An exposed phenylalanine on one helix marked the binding site on the target, subunit IIA of a PTS sugar transporter from Coriobacteriales.

Target sequence: MVGFVLTGHGEFAPGLASALDLFAGPQENFDVVPFDVRRAGEYPHLISGAIATMREHTDGVLVMCDLIGGTPYYQSMRASAMMPDVRVVAGANLPMVIETVFTRNANASATPDSLVTVALDAGKSGVESRLAS

Starting minibinder, 72 residues: MRRPLTAEEVREAREIAESGGDKTLRRVFRRLARIMEEGGELPPSVERMADRLIEFAAQSDPRYAEIDRRRR

Structure prediction before any mutation:
């Protein structure tokens, strides 16, 4: 099973996780690591520790975060370079998280690499605006 | 205390989602229908997600509410 770490600035990760829980219920091997800019010095240890702990009892880890080029993405990428089967995706939204978790749960052979592909497609597909009819 | 989803109920949920529903629900129910059409058994974690997705959708769409009611 692939494990998840959801991270991002402020309440990004707790907020998405709260919505995921309402929409799809609690998920195993799914951790939330907020980035608090007021305590930025603690974050590198927190995120690297969370990824390592998750990897210890899973077949791989997918980290989902808010922005490419932000501290959560950068520190997660650094941590991922130190261990096998860890991938990072940025630009998370609720469609990305829901479909990626569903795919992990539905497919015993899912890998971090295959879930990155799902996450990118789901996140892009979930951004939409329709005219009123 | 819901009984497991039947293949027919999954197809019905997919058809509702296809009729102009949310893209995420559409994609999820398409995959679920494919698993069941291929004779697969739903993993417990997938069954729980499907139950919650139907319950959530039922709050705003009576067609999903009917599926949920039939399973109780």
């Amino acid at each position: 099973m692939v494990g998840f770490v959801l991270t991002g600035h402020g309440e990004f990760a707790p907020g998405l996780a709260s919505a995921l829980d309402l929409f799809a219920g609690p998920q195993e091997n799914f951790d939330v690591v907020p980035f608090d800019v007021r305590r930025a010095g603690e974050y590198p240890h927190l995120i690297s520790g969370a990824i390592a702990t998750m990897r210890e009892h899973t077949d791989g880890v997918l980290v989902m975060c808010d922005l490419i080029g932000g501290t959560p993405y950068y520190q997660s990428m650094r941590a991922s370079a130190m261990m096998p089967d860890v991938r990072v995706v940025a630009g998370a939204n609720l469609p990305m998280v829901i479909e990626t978790v569903f795919t992990r749960n539905a497919n015993a052979s899912a890998t971090p690499d295959s879930l990155v592909t799902v996450a990118l497609d789901a996140g892009k597909s979930g951004v939409e605006s329709r005219l009123a009819s | 205390m819901r009984r497991p989803l039947t293949a027919e109920e999954v197809r019905e949920a997919r058809e509702i989602a296809e009729s102009g529903g949310d893209k995420t629900l559409r994609r999820v129910f398409r995959r679920l229908a494919r698993i069941m059409e291929e004779g697969g058994e739903l993993p417990p974690s997938v069954e729980r997600m499907a139950d919650r997705l139907i319950e959530f959708a039922a709050q705003s769409d009576p067609r999903y509410a009917e599926i949920d009611r039939r399973r109780r």

All structures and outcomes here reflected a model's prediction of the interface, and none came from an experiment.

That phenylalanine, F102, was surrounded by V28, R31 and L32 from the binder's second helix and V46 and M49 from its third. Further along the third helix, the binder met the target's D21 to A24, while the start of the second helix faced the target's charged E99, D121, E128 and R130. Each step made substitutions in the best design so far.

The first step, K23->E with S45->P, made predicted binding weaker. The binder's K23 had formed a salt bridge with the target's E128, and S45 had rested against the target's N105. The variant could not be placed reliably. Glutamate facing glutamate suggested repulsion, though its effect could not be separated from the proline's.

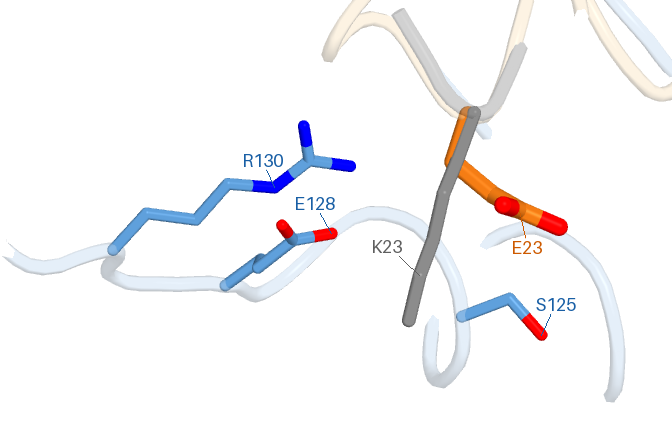
K23->E overlaid on the earlier pose, with the old side chain gray, the new one orange and target residues S125, E128 and R130 blue. Dashes in these pictures mark polar contacts in a single prediction; the text goes by what most predictions agree on, which may be fewer bonds.

With V28->E and R31->P, the design was far less likely to bind, by the model. Both original residues had touched the target's F102, and R31 also reached T103. No dependable pose emerged. A charge beside the aromatic ring and a proline within the second helix were both plausible causes.

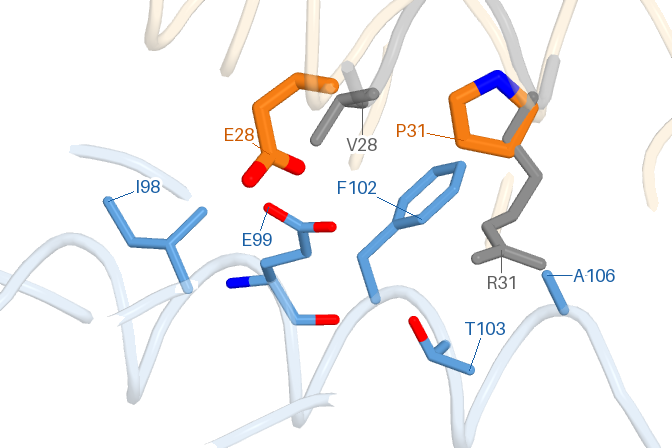
V28->E and R31->P on the earlier pose, near the target's F102 and T103.

Pairing R27->Y with R48->K weakened predicted binding. The binder's R27 had bridged the target's E99 and D121, whereas R48 only grazed the target's A24. The new arrangement was uncertain, but losing those salt bridges seemed a likelier cause than exchanging one peripheral positive residue for another.

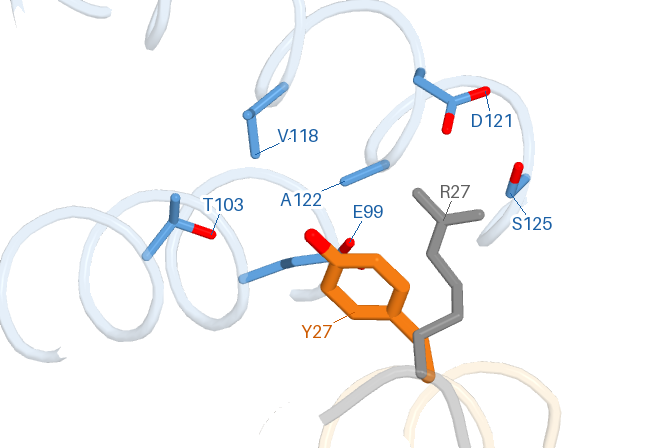
R27->Y on the earlier pose, near the target's E99, D121 and S125.

R27->M alone also gave weaker predicted binding, with no trustworthy placement. Methionine offered a long, flexible side chain but no charge for the target's E99 and D121. Like the tyrosine variant, it suggested that bulk could not replace a positive group here.

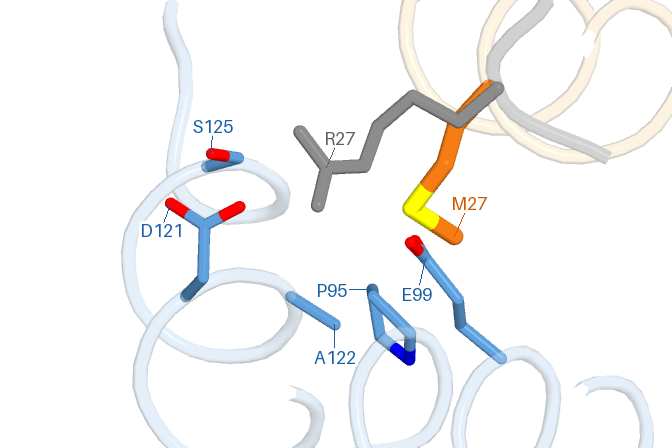
R27->M on the earlier pose, beside the target's E99 and D121.

Predicted binding became much weaker after M49->E and R52->I. The binder's M49 had nestled among the target's A24, V101, F102 and N105, and R52 had hydrogen-bonded to the target backbone at D21 and L22. The model settled on no clear pose. Burying an acid was probably costly, and isoleucine's side chain could donate no hydrogen bond.

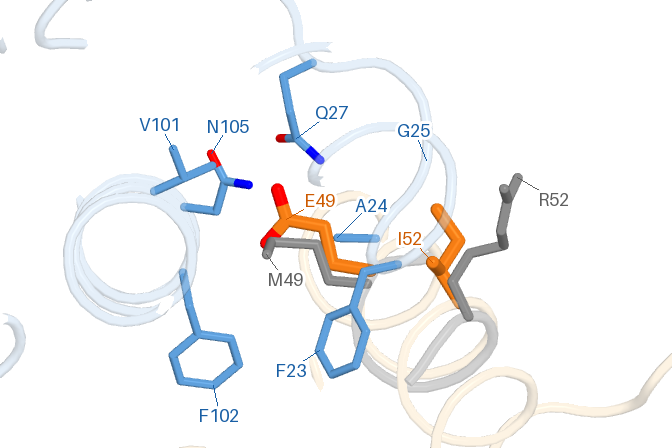
M49->E and R52->I on the earlier pose, near the target's A24, V101 and F102.

The next step combined G39->R and S45->P, and predicted binding was much stronger. Glycine had made no lasting contact, but R39 reached from the second helix to hydrogen-bond with the backbone of the target's A106. P45 lay against the target's N105 as serine had, and the binder's I35 joined the packing around F102. The added contacts may have explained the gain, although neither substitution was tested alone. Both were carried forward.

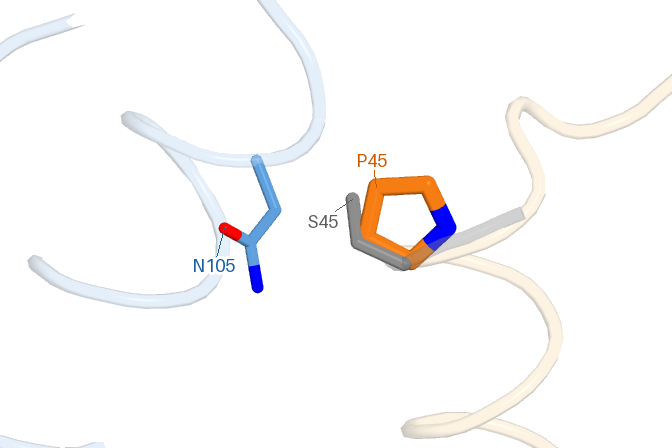
S45->P beside the target's N105.

K23->Y left the design far less likely to bind, by the model. In the best design so far, K23 lay against the target's S125, while tyrosine met G126 instead. The binder's G21 lost its backbone hydrogen bond to the target's R130. A new salt bridge from the binder's R31 to E99 apparently could not offset a poor fit of the ring against this polar loop.

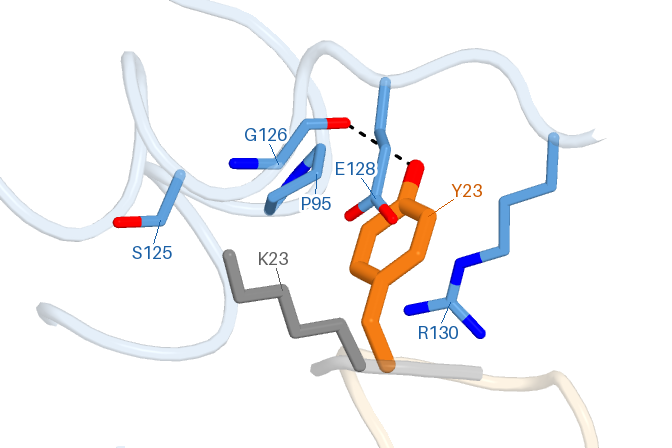
K23->Y with the target's S125, G126, E128 and R130.

D22->S, in the loop before the binder's second helix, strengthened predicted binding and was kept. Aspartate had no stable contact, and serine only brushed the target's E128 and R130. Its neighbors, however, gained backbone hydrogen bonds, the binder's G20 to R130 and K23 to E128, while R31 stopped packing against T103. Removing a negative charge near E128 may have let the loop settle closer.

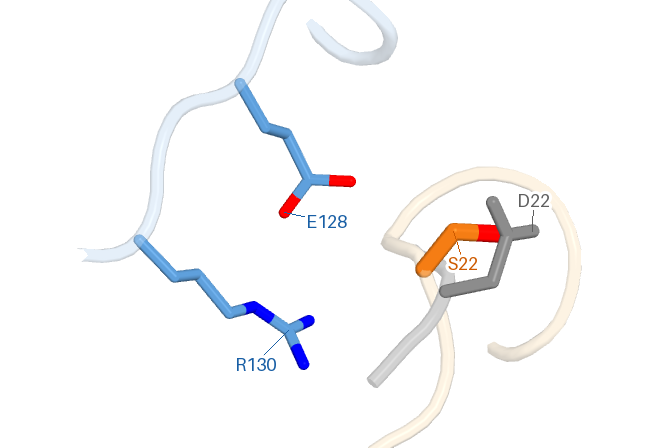
D22->S near the target's E128 and R130.

Together, R27->K and F56->D made predicted binding far weaker. Lysine preserved the salt bridges to the target's E99 and D121 and hydrogen-bonded to S125. Aspartate still touched the target's F23, but put a charge where aromatic rings had met, and the binder's I35 came away from F102. Chemistry pointed more toward position 56, though the pairing left that unproven.

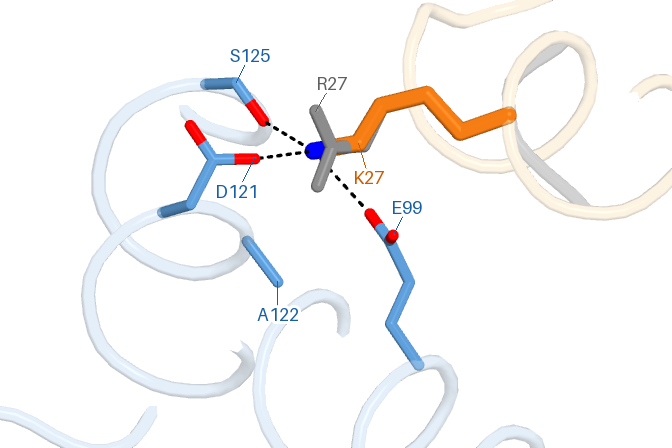
R27->K among the target's E99, D121 and S125.

The design carrying G21->E and A50->L was less likely to bind, by the model. Glutamate leaned on the target's R130, but the backbone hydrogen bonds to that arginine from binder positions 20 and 21 disappeared. The loop may have needed glycine's flexibility. Position 50 made no consistent target contact with either side chain, so its share was unknown.

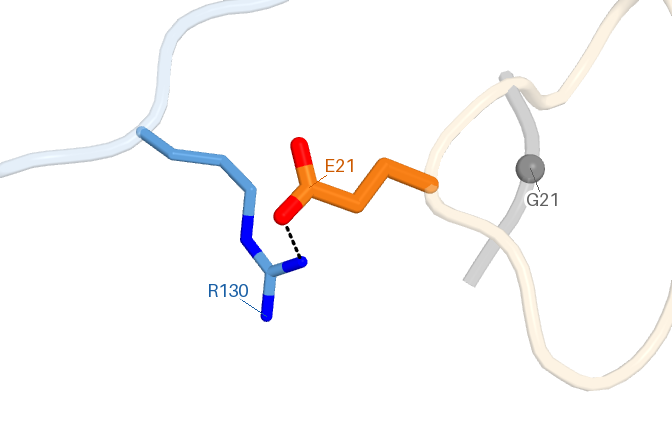
G21->E next to the target's R130.

K23->R came with P45->S, and predicted binding grew stronger. Arginine retained lysine's contacts, added hydrogen bonds to the target backbone at S125 and V127, and formed a salt bridge with E128. The restored serine touched the target's N105 just as proline had. Arginine's broad, hydrogen-donating tip was the more visible explanation, though it was not isolated. Both substitutions stayed.

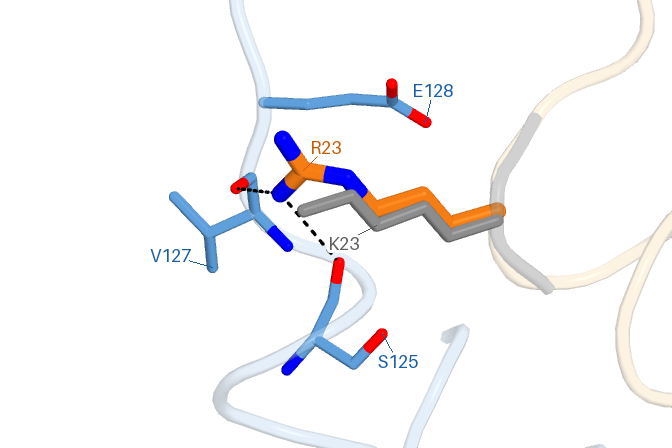
K23->R with the target's S125, V127 and E128.

Much weaker predicted binding followed V28->L and R52->P. Leucine kept contact with the target's F102 and also reached E99. Proline sat against the target's F23 and A24, without arginine's hydrogen bond to the target's D21 backbone. The binder's L53 also left F23, and its R27 lost the bridge to D121, changes consistent with a distorted third helix or a shift caused by the larger leucine.

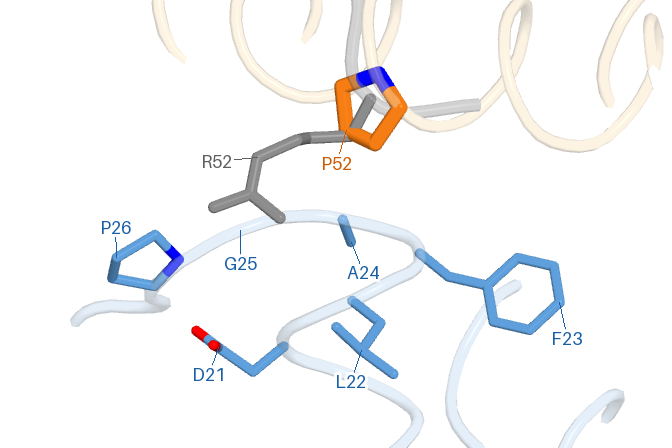
R52->P along the target's D21 to P26.

After R31->A and I35->R, the model rated binding far less likely. Alanine still touched the target's F102 but could not keep the hydrogen bond to T103. R35 gave up isoleucine's packing against F102 and bonded to the target's A106 backbone, which the binder's R39 then released. In effect, one arginine replaced another at the expense of hydrophobic contact.

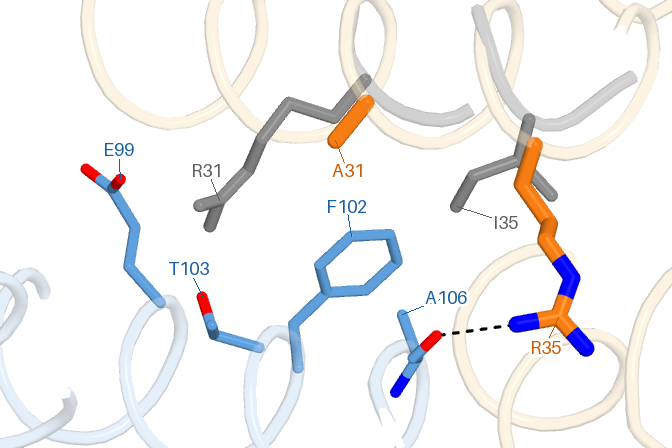
R31->A and I35->R around the target's F102, T103 and A106.

R26->P with R27->G greatly weakened predicted binding, and no reliable complex was obtained. The binder's R26 had sat near the like charge of the target's R130, but any relief from removing it was outweighed. Glycine could not bridge to the target's E99 and D121, and adjacent proline and glycine probably destabilized the second helix.

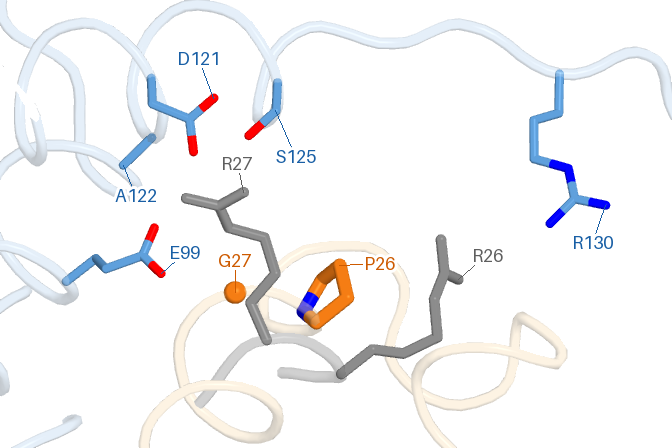
R26->P and R27->G on the earlier pose, near the target's E99, D121 and R130.

For L42->F with M49->Q, predicted binding was much weaker. Binder loop position 42 had no persistent target contact before or after. Glutamine stayed against the target's A24 and F102 and hydrogen-bonded to N105, but lost V101, while the binder's I35 slipped off F102. A polar amide seemed a poor substitute for methionine in this largely nonpolar hollow.

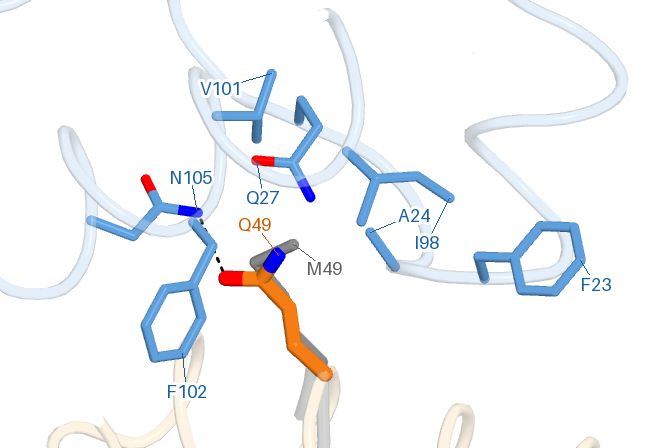
M49->Q among the target's A24, V101, F102 and N105.

M49->H and R52->L likewise made binding far less likely, by the model. Histidine touched the target's A24 and F102 but missed V101. Leucine met the target's F23 and A24 without the hydrogen bond to its D21 backbone. The binder's R31 and I35 also lost their respective holds on T103 and F102. Either substitution could have been responsible.

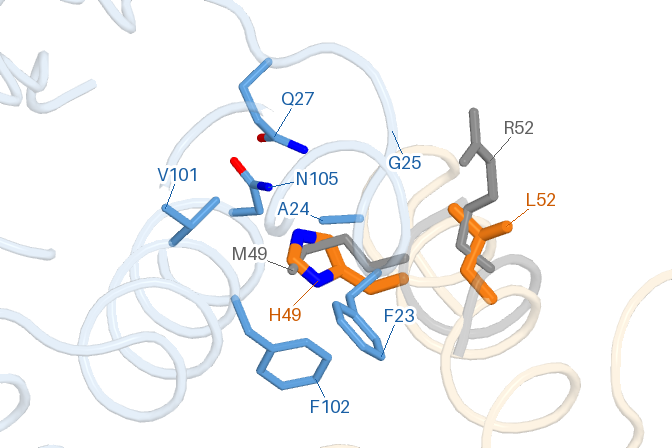
M49->H and R52->L near the target's F23, A24, V101 and F102.

The single substitution S22->H gave far weaker predicted binding. Serine had skimmed the target's E128 and R130, whereas histidine skimmed only E128, and the binder's G20 lost its backbone hydrogen bond to R130. The loop perhaps had too little room for a ring.

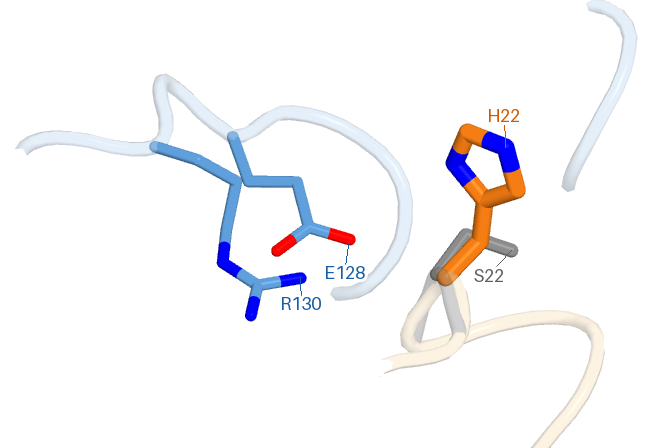
S22->H near the target's E128 and R130.

With S22->Y, predicted binding was again much weaker. Tyrosine made only glancing contact with the target's R130, yet nothing was lost elsewhere, so the contacts did not explain the drop. Taken together, aspartate, histidine and tyrosine suggested that this binder position preferred something small and uncharged.

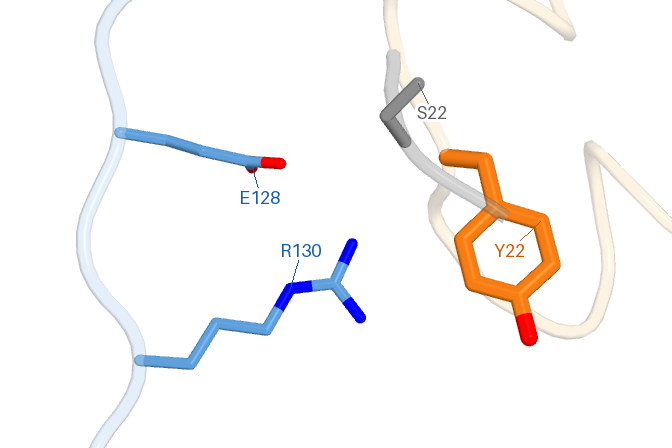
S22->Y beside the target's E128 and R130.

Combining S22->Y with V28->A left the design far less likely to bind, by the model, and without a well-defined pose. Tyrosine had already been costly alone. Trimming valine probably also removed packing against the target's F102, although that contribution was not tested separately.

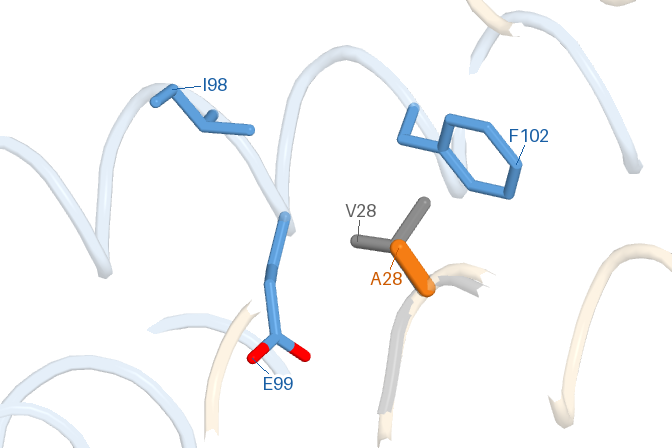
V28->A on the earlier pose, near the target's I98, E99 and F102.

The best design overall came from the eleventh step and differed from the start by D22->S, K23->R and G39->R. Its predicted binding was much stronger than the starting design's, and its interface was modelled with confidence.

Final sequence: MRRPLTAEEVREAREIAESGGSRTLRRVFRRLARIMEERGELPPSVERMADRLIEFAAQSDPRYAEIDRRRR

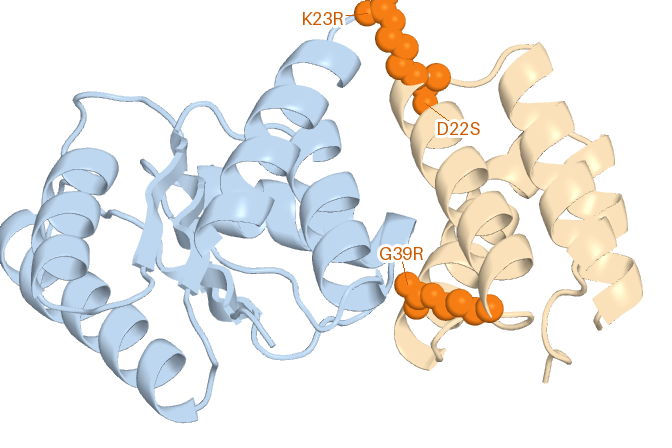
The final complex, with the target pale blue, the binder pale orange and the side chains of S22, R23 and R39 as orange spheres.

The predictions favored a largely hydrophobic collar around the target's F102, built from the binder's V28, R31, L32, I35, V46 and M49, with L53 and F56 covering the target's F23. Methionine at 49 also reached the target's A24 and V101. Around this core they favored positive side chains with specific partners: R27 for the target's E99 and D121, R23 for its E128 and neighboring backbone, R31 for its T103, and R39 and R52 for its backbone at A106 and D21. In the binder's loop, glycines at 20 and 21 and a small, neutral residue at 22 suited the approach to the target's R130.

The predictions disfavored variants with acidic or polar residues at binder positions 28, 49 or 56, rings at 22 or 23, no positive charge at 27, or proline at 26, 31 or 52. Many of those substitutions came in pairs, so the preferences at 22, 23 and 27, where single substitutions were tested, had the most direct support.